# An antibody Fv against a nucleotide kinase, swap by swap

The starting design is an antibody Fv that sits against a helical surface of its target, a nucleotide kinase.

Target sequence: MLFDDIEAIEVIARSMTREQFKGYCLGNILKYRLRAGKKSELAFLEKDMAKAGFYGELFEKHKDKCYA

Starting design: VH: QVQLQHSGGGLEQPGGSLRISCAASGFEIIMFAMSWVRQAPGKGLQWVSTIVEVGGETHYADSVRGRFTVSRDTSKNMVYLQMNSLRVEDTALYYCVKMGVLSMFWGQGTLVTVSS VL: DIQMTQSPATLSVSPGETVTLSCRASQSVGSFLAWYRHKAGQAPMILVSGASNRASGAPARFSGSGYGTEFTLTITSLQSEDFAVYYCLQTGSYPWTFGQGTKVEVK

Co-folded model of the target and the binder:
Amino acid sequence: MLFDDIEAIEVIARSMTREQFKGYCLGNILKYRLRAGKKSELAFLEKDMAKAGFYGELFEKHKDKCYA
Amino acid sequence: QVQLQHSGGGLEQPGGSLRISCAASGFEIIMFAMSWVRQAPGKGLQWVSTIVEVGGETHYADSVRGRFTVSRDTSKNMVYLQMNSLRVEDTALYYCVKMGVLSMFWGQGTLVTVSS
Amino acid sequence: DIQMTQSPATLSVSPGETVTLSCRASQSVGSFLAWYRHKAGQAPMILVSGASNRASGAPARFSGSGYGTEFTLTITSLQSEDFAVYYCLQTGSYPWTFGQGTKVEVK
């Protein structure tokens, strides 16, 4: 599932080196997987897992927009 | 652009060992769960193993736990499956799979044959 | 382990027909369900992820629905390449498990 504000992610990528943006995306993947592990209700777990999954896709989509 | 290139398949005897490999290009494997799925002759698909994105936690089907080890080298963008104590029932076409929310890619597979 | 049961086992249909395939889980898998088409001699192709999200590159004639234990894949206007074996896969709980497959064949 894509984020509602795609412009924000593109701005973030353009504001970083590729390695910085990679770290940002890896950190968010880990954050949402750890949050999902704390959820007791399936719907909330599914939401956090979807967010974790999209950060890998967002890195691949925007990595070439980074300034270096 | 995404490619998963298999290597390392072949013939082994029961009780032997084999390592199969998957070279990924067009994406970074650290960002995605990577799985092995196999299909024995005339049978359906069977999940074998997964290495989870980022931290690299590993999971195995019961039929292979303790005998197979999935691993990766994120600097080389490679995924491996070390298969020990091989059995005839491990004979199959082994696929490397990039798991993803928006897209999912399967390699062409590599054949592992276990027989006397 | 979560058992995935697909029905029917075999479906004989003509090109252009609309068909619905079923997949039932022994326990809830939420929306963690994918559908694959597997043509002989080719790697499986993802059609649907998350129970209802058409995968990138999957034809628009494929749609999935369901939640929990009961899932369907609908194929409208069958094409020649759709005569294949279809699998569902649950990824809600380890070990991940495939259904046994539904073979769609030409009548």
């Amino acid at each position: 599932m894509l984020f509602d504000d795609i412009e924000a992610i593109e701005v973030i990528a353009r504001s970083m080196t590729r390695e910085q943006f990679k770290g940002y995306c890896l950190g968010n993947i880990l954050k949402y997987r750890l949050r999902a592990g704390k959820k007791s209700e399936l719907a909330f777990l599914e939401k956090d897992m979807a967010k974790a999954g999209f950060y890998g896709e967002l890195f691949e989509k925007h990595k070439d927009k980074c300034y270096a | 652009q995404v490619q998963l290139q298999h290597s390392g398949g072949g013939l082994e005897q029961p009780g032997g060992s084999l390592r199969i490999s998957c070279a990924a290009s067009g994406f970074e494997i650290i960002m995605f769960a990577m799985s092995w799925v196999r299909q024995a002759p005339g049978k359906g698909l069977q999940w074998v193993s997964t290495i989870v994105e980022v931290g690299g936690e590993t999971h195995y089907a019961d039929s292979v736990r303790g005998r197979f080890t999935v691993s990766r080298d994120t600097s080389k963008n490679m995924v491996y499956l070390q298969m020990n104590s091989l059995r005839v029932e491990d004979t199959a076409l082994y696929y490397c799979v990039k798991m993803g929310v928006l897209s999912m890619f399967w390699g062409q597979g590599t054949l592992v044959t276990v027989s006397s | 382990d979560i058992q995935m049961t697909q029905s029917p086992a075999t479906l004989s249909v003509s090109p252009g027909e609309t068909v619905t395939l079923s997949c039932r889980a022994s326990q809830s898998v939420g929306s963690f369900l994918a559908w694959y088409r597997h043509k002989a001699g080719q790697a499986p192709m993802i059609l649907v992820s998350g129970a209802s999200n058409r995968a990138s590159g999957a034809p628009a004639r494929f749609s999935g629905s369901g939640y929990g234990t009961e899932f369907t894949l609908t194929i409208t206007s069958l094409q020649s390449e759709d005569f294949a074996v279809y699998y569902c896969l649950q990824t809600g709980s380890y070990p991940w498990t495939f259904g046994q497959g539904t073979k769609v064949e030409v009548k």

Residues are numbered sequentially along each chain, not by an antibody scheme. In CDR-H1, heavy M31 nestles among target K22, C25, L26, G56 and F59, heavy F32 covers target G56, E57 and E60, and heavy E28 forms a salt bridge with target K22. CDR-H2 meets target I29 and R33, while CDR-H3 rests on target G53, F54 and E57. Light S31, F32 and Y67 gather around target E46.

All structures and binding effects here are computed rather than measured, so they may be mistaken. Each round alters the best design so far, called the parent sequence.

## Round 1: heavy G26→N/E28→F/V101→T

This variant shows a large predicted loss in affinity. In the parent sequence, heavy G26 skims target E60 and K63, heavy E28 pairs with target K22, and heavy V101 lies on target G53 and F54. Losing the charge pair could matter, but the variant cannot be placed reliably, so its contacts are unknown.

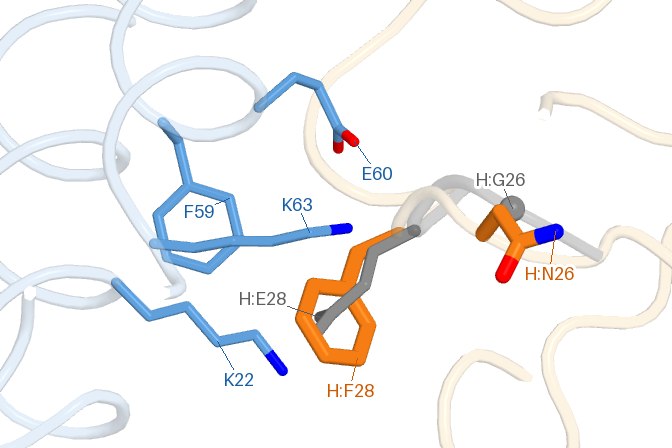
Heavy E28→F/G26→N near target K22, F59, E60 and K63, with old side chains gray, new ones orange and target residues blue. These views use one predicted model apiece and draw its polar contacts as dashes; some don't hold up in repeat predictions, and the text doesn't count them.

## Round 2: heavy M31→F/E53→G, light S28→I/S31→N

With these swaps, the binder is predicted to hold about as tightly, and the parent sequence stays. Heavy F31 keeps methionine's partners and adds target I29, while glycine at heavy 53 gives up target I29 and R33. In CDR-L1, light I28 settles against target L42 and light N31 against target E46. Gains and losses may cancel.

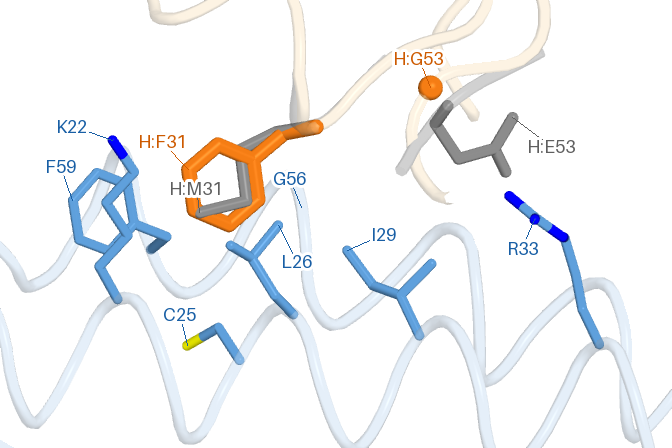
Heavy M31→F/E53→G among target K22, C25, L26, I29, R33, G56 and F59.

## Round 3: heavy F27→L/V52→E, light S31→N

The modelled complex seems more tightly bound, and this variant becomes the parent sequence. In CDR-H2, heavy V52 only grazes target R33, whereas glutamate forms a salt bridge with that positive side chain. Light N31 keeps the backbone hydrogen bond to target E46 and adds packing, and heavy L27 still leans on target E60. The salt bridge is a plausible cause, though it is not tested alone.

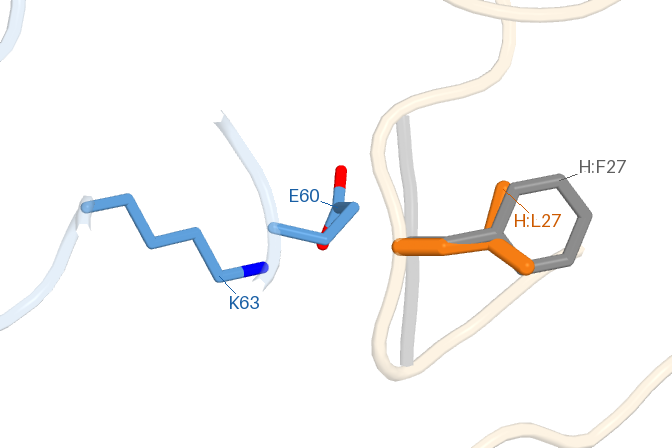
Heavy F27→L beside target E60 and K63.

## Round 4: heavy L27→F/E53→Q/E57→F/L102→F

Predicted binding strength is higher than for the parent sequence, so all four swaps carry forward. Heavy 53 trades a salt bridge with target R33 for packing on target I29 and a hydrogen bond to the backbone of target A52. Glutamine's amide can donate such a bond, which charged glutamate cannot.

In CDR-H3, heavy F102 keeps leucine's contact with target E57, adds a backbone hydrogen bond to it and reaches target F54. Heavy F27 stays on target E60, and heavy 57, previously unengaged, brushes target R33. Nearby, heavy V54 gains target L26 and L30. The broader packing may outweigh a lost salt bridge between heavy K98 and target E57.

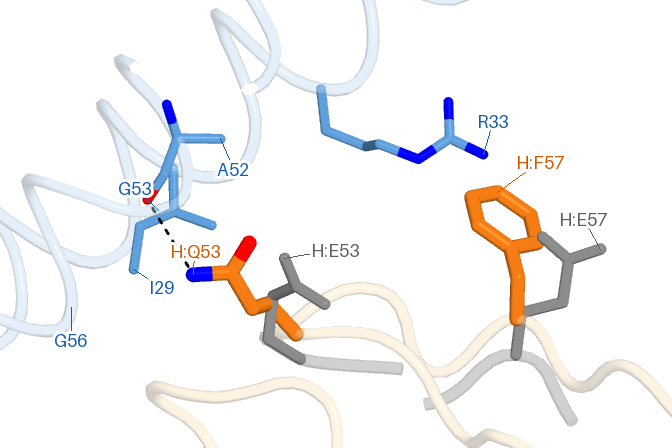
Heavy E53→Q/E57→F with target I29, R33, A52, G53 and G56.

## Round 5: heavy F27→R/G100→E, light V29→F

Predicted binding moves sharply downward. Heavy R27 still meets target E60, and light 29 remains marginal at target L42. In CDR-H3, however, heavy E100 puts a negative charge near target E57, which glycine only skims. Repulsion is a likely contributor, and heavy E28 also loses its hold on target F59 and E60.

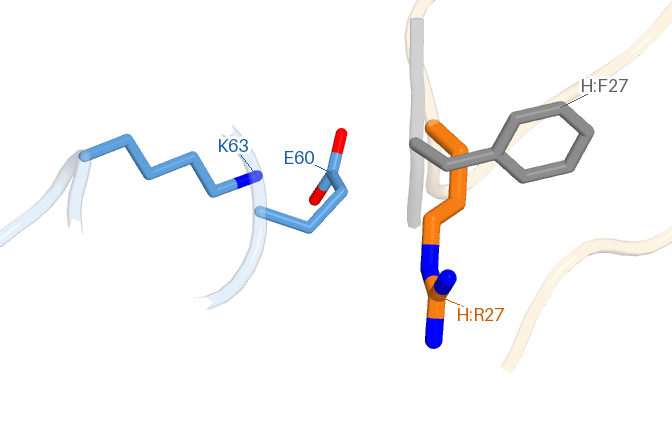
Heavy F27→R beside target E60 and K63.

## Round 6: heavy F32→N/Q53→S, light G30→L

Against the target, this variant has a large computed loss in affinity. It removes the heavy F32 ring from target G56, E57 and E60, shortens the side chain that reaches target A52, and adds bulk near target L42 and E46. No dependable structure emerges to tell these effects apart.

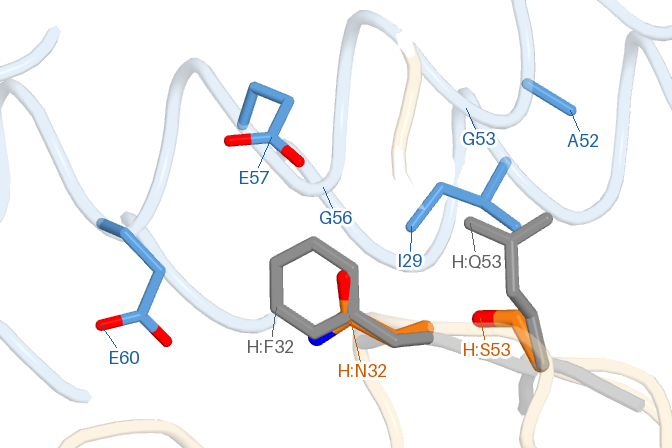
Heavy Q53→S/F32→N with target I29, A52, G56, E57 and E60.

## Round 7: heavy Q53→D/F102→G, light N31→S/W96→Y

The binder is expected to hold far less tightly. Heavy D53 leaves target I29 and A52 for a salt bridge with target R33, and heavy G102 abandons target F54 and E57. Light S31 still hydrogen-bonds to target E46, while light 96, in CDR-L3, has no stable contact either way. The new charge pairing apparently cannot replace the lost packing.

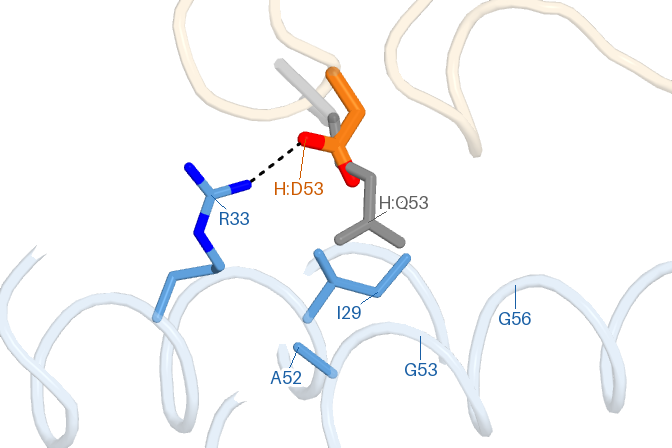
Heavy Q53→D with target I29, R33, A52, G53 and G56.

## Round 8: heavy M31→F/E52→M, light N31→S/F32→G

The modelled complex seems much more loosely bound. Heavy F31 again adds target I29, but neutral heavy M52 can only lie against target R33, without the salt bridge. Light S31 and G32 release the patch formed by target L45, E46 and M49. The whole binder shifts, making blame hard to assign.

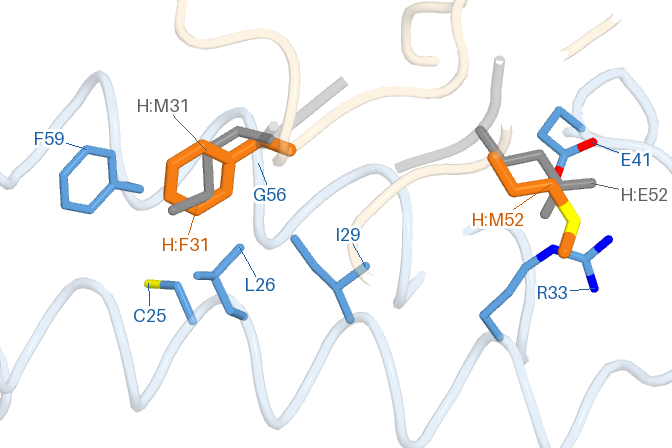
Heavy M31→F/E52→M among target C25, L26, I29, R33, G56 and F59.

## Round 9: heavy E28→L/I30→V/S103→T

Computed binding strength is roughly level with the parent sequence, which is retained. Heavy L28 replaces the salt bridge to target K22 with packing and keeps its contacts with target F59 and E60. Heavy V30 still touches target L26, and heavy T103 turns a faint CDR-H3 contact with target E57 into hydrogen bonding. The charge at heavy 28 looks dispensable, at least in this combination.

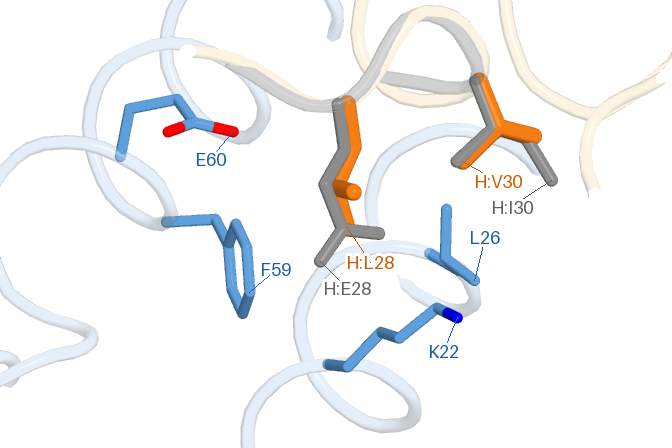
Heavy E28→L/I30→V with target K22, L26, F59 and E60.

## Round 10: light V29→I/F32→G

Predicted binding moves upward, and both swaps enter the parent sequence. Light I29 grazes target E46 as well as L42, while light G32 gives up the ring's contacts with target L45, E46 and M49. Elsewhere, heavy F57 settles onto target R33 and heavy V101 onto target E57. The local contacts do not explain the gain, though removing the ring may let the heavy chain seat better.

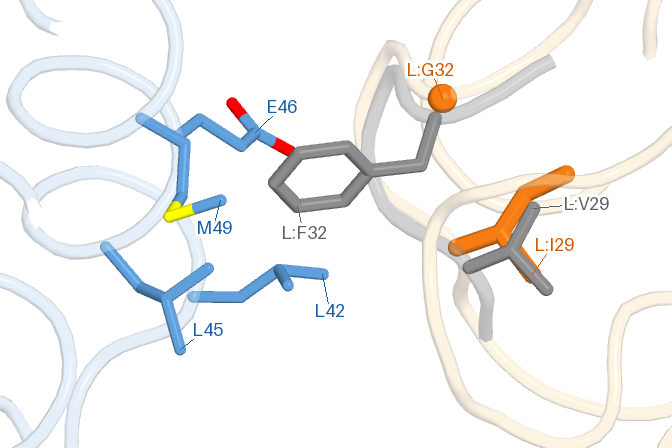
Light F32→G/V29→I near target L42, L45, E46 and M49.

## Round 11: heavy F27→R/E28→L/E52→G/G55→T

For this variant, the prediction is a steep loss in affinity. The acidic partners of target K22 and R33 both disappear, arginine replaces the ring on target E60, and heavy 55 gains a side chain near target L30. With no trustworthy placement, the lost salt bridges remain only suspects.

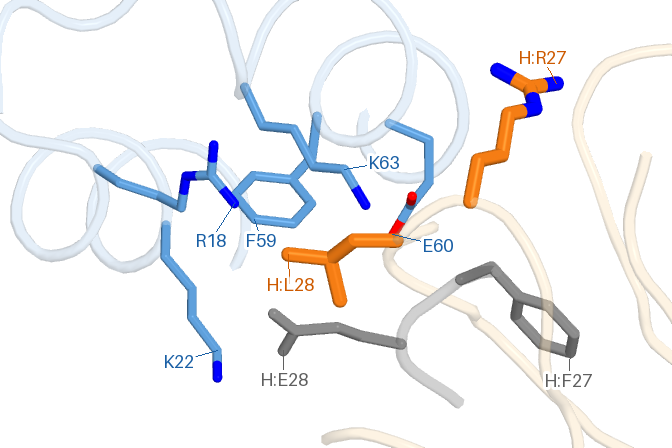
Heavy E28→L/F27→R, laid onto the earlier design's pose, with target R18, K22, F59, E60 and K63.

## Round 12: heavy G26→L/F27→G/F57→I

The binder is predicted to grip less tightly. Heavy L26 stays peripheral near target E60, glycine at heavy 27 hardly reaches that residue, and heavy I57 only brushes target R33. Both departing rings lie against long charged side chains, whose carbon stems offer packing surface, and losing that cover probably contributes.

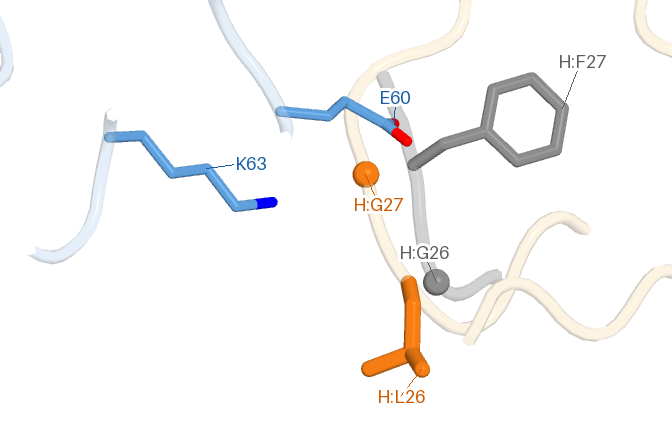
Heavy F27→G/G26→L beside target E60 and K63.

## Round 13: heavy F27→L/I30→M/G100→A, light G30→E

The computed complex seems far more loosely bound. Heavy M30 adds target K22 to its contact with target L26, and heavy A100 closes on target E57, but heavy L27 slips from target E60. Light E30 brings an acid beside target E46, and light N31 loses its backbone hydrogen bond there. As in round 5, like charges may be responsible.

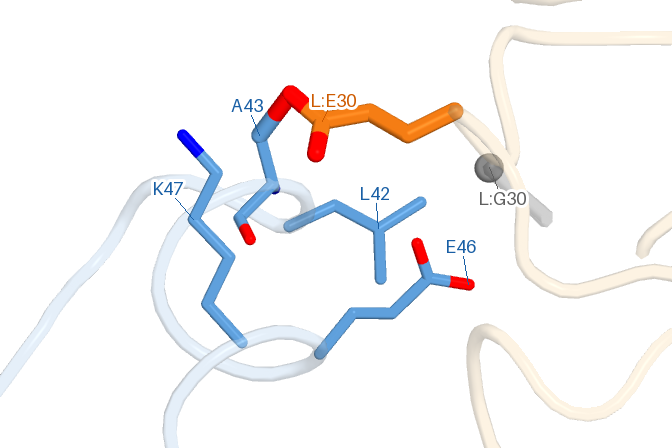
Light G30→E near target L42, A43, E46 and K47.

## Round 14: heavy F32→W/V54→T/V101→M

Expected binding strength is far below that of the parent sequence. Heavy W32 keeps the same partners, and heavy M101 adds target A50 and F54. However, polar heavy T54 loses target I29 and L30, and heavy F27 and E28 lose contacts with target E60. The extra bulk may unseat CDR-H1, while threonine may suit the hydrophobic patch poorly.

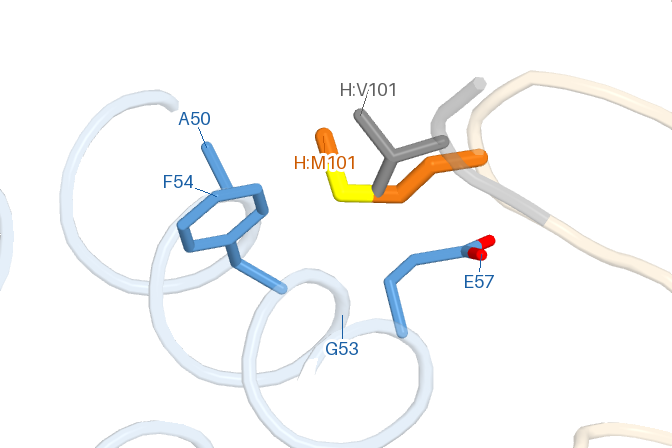
Heavy V101→M with target A50, G53, F54 and E57.

## Round 15: heavy F32→V/Q53→R, light I29→T/N31→E

The predicted direction for binding is steeply downward. The swaps remove the heavy F32 ring, alter peripheral light 29, and could set heavy R53 near positive target R33 and light E31 near negative target E46. Repulsion is only an inference, since no binding arrangement is predicted with confidence.

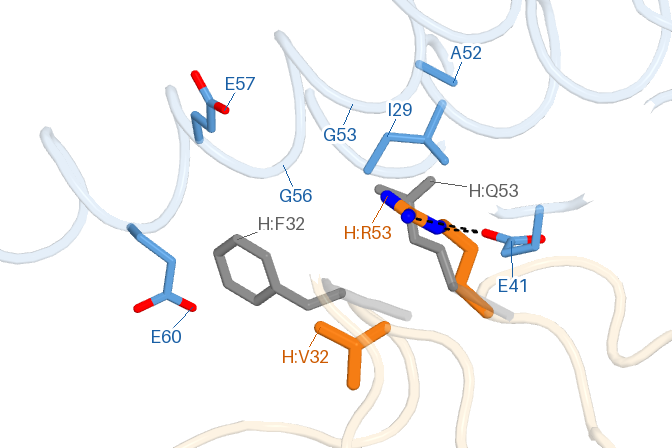
Heavy Q53→R/F32→V with target I29, A52, G56, E57 and E60.

## Round 16: heavy G26→N/F32→A/Q53→M, light I29→V

This variant shows a large modelled loss in affinity. Heavy 26 and light 29 lie at the fringe, but alanine strips the ring from target G56, E57 and E60, and methionine lacks the amide that bonds to target A52. Again the binder cannot be placed reliably. Every round that shrinks heavy F32 also changes heavy Q53, so their roles remain entangled.

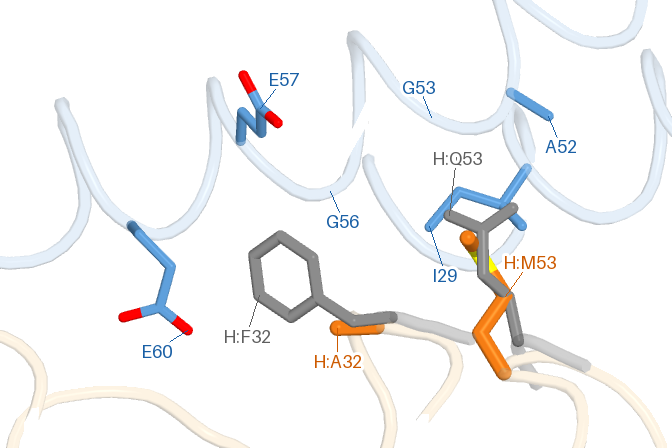
Heavy Q53→M/F32→A with target I29, A52, G56, E57 and E60.

## The resulting design and what the target wants

The best design is the parent sequence from round 10, predicted to bind far better than the start and with a confidently modelled interface. It carries heavy V52→E/E53→Q/E57→F/L102→F and light V29→I/S31→N/F32→G.

Final design: VH: QVQLQHSGGGLEQPGGSLRISCAASGFEIIMFAMSWVRQAPGKGLQWVSTIEQVGGFTHYADSVRGRFTVSRDTSKNMVYLQMNSLRVEDTALYYCVKMGVFSMFWGQGTLVTVSS VL: DIQMTQSPATLSVSPGETVTLSCRASQSIGNGLAWYRHKAGQAPMILVSGASNRASGAPARFSGSGYGTEFTLTITSLQSEDFAVYYCLQTGSYPWTFGQGTKVEVK

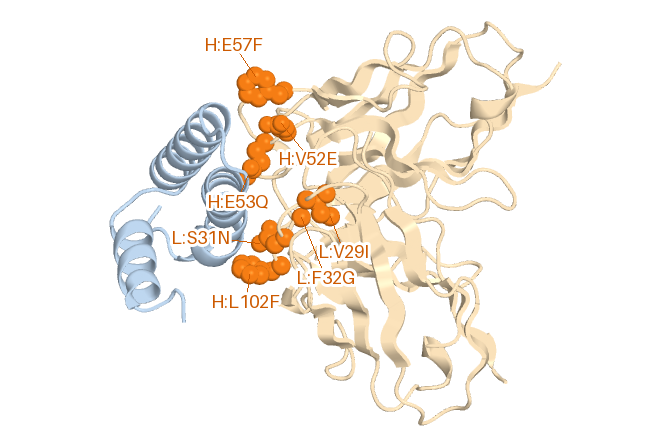
The whole final complex, with the target pale blue, the binder pale orange and side chains that differ from the start as orange spheres.

The predictions favor an interface led by the heavy chain, although grouped swaps leave each preference an inference. In CDR-H1, they favor a large hydrophobic residue at heavy 31 against target L26 and F59, phenylalanine at heavy 32 across target G56, E57 and E60, and hydrophobic bulk at heavy 27. Heavy 28 can be glutamate or leucine, keeping its backbone hydrogen bond to target E60.

In CDR-H2, they favor glutamate at heavy 52 and a ring at heavy 57 around target R33, glutamine at heavy 53 for the backbone of target A52, and valine at heavy 54 on target L26, I29 and L30. In CDR-H3, compact heavy V101 and aromatic heavy F102 cover target G53, F54 and E57. Light N31 and framework Y67 hold target E46, with no ring needed at light 32.

The predictions argue against acids at heavy 100 or light 30 and 31, which face target glutamates. They also disfavor shrinking the rings at heavy 32 and 102, and adding bulk at the expense of established CDR-H1 contacts.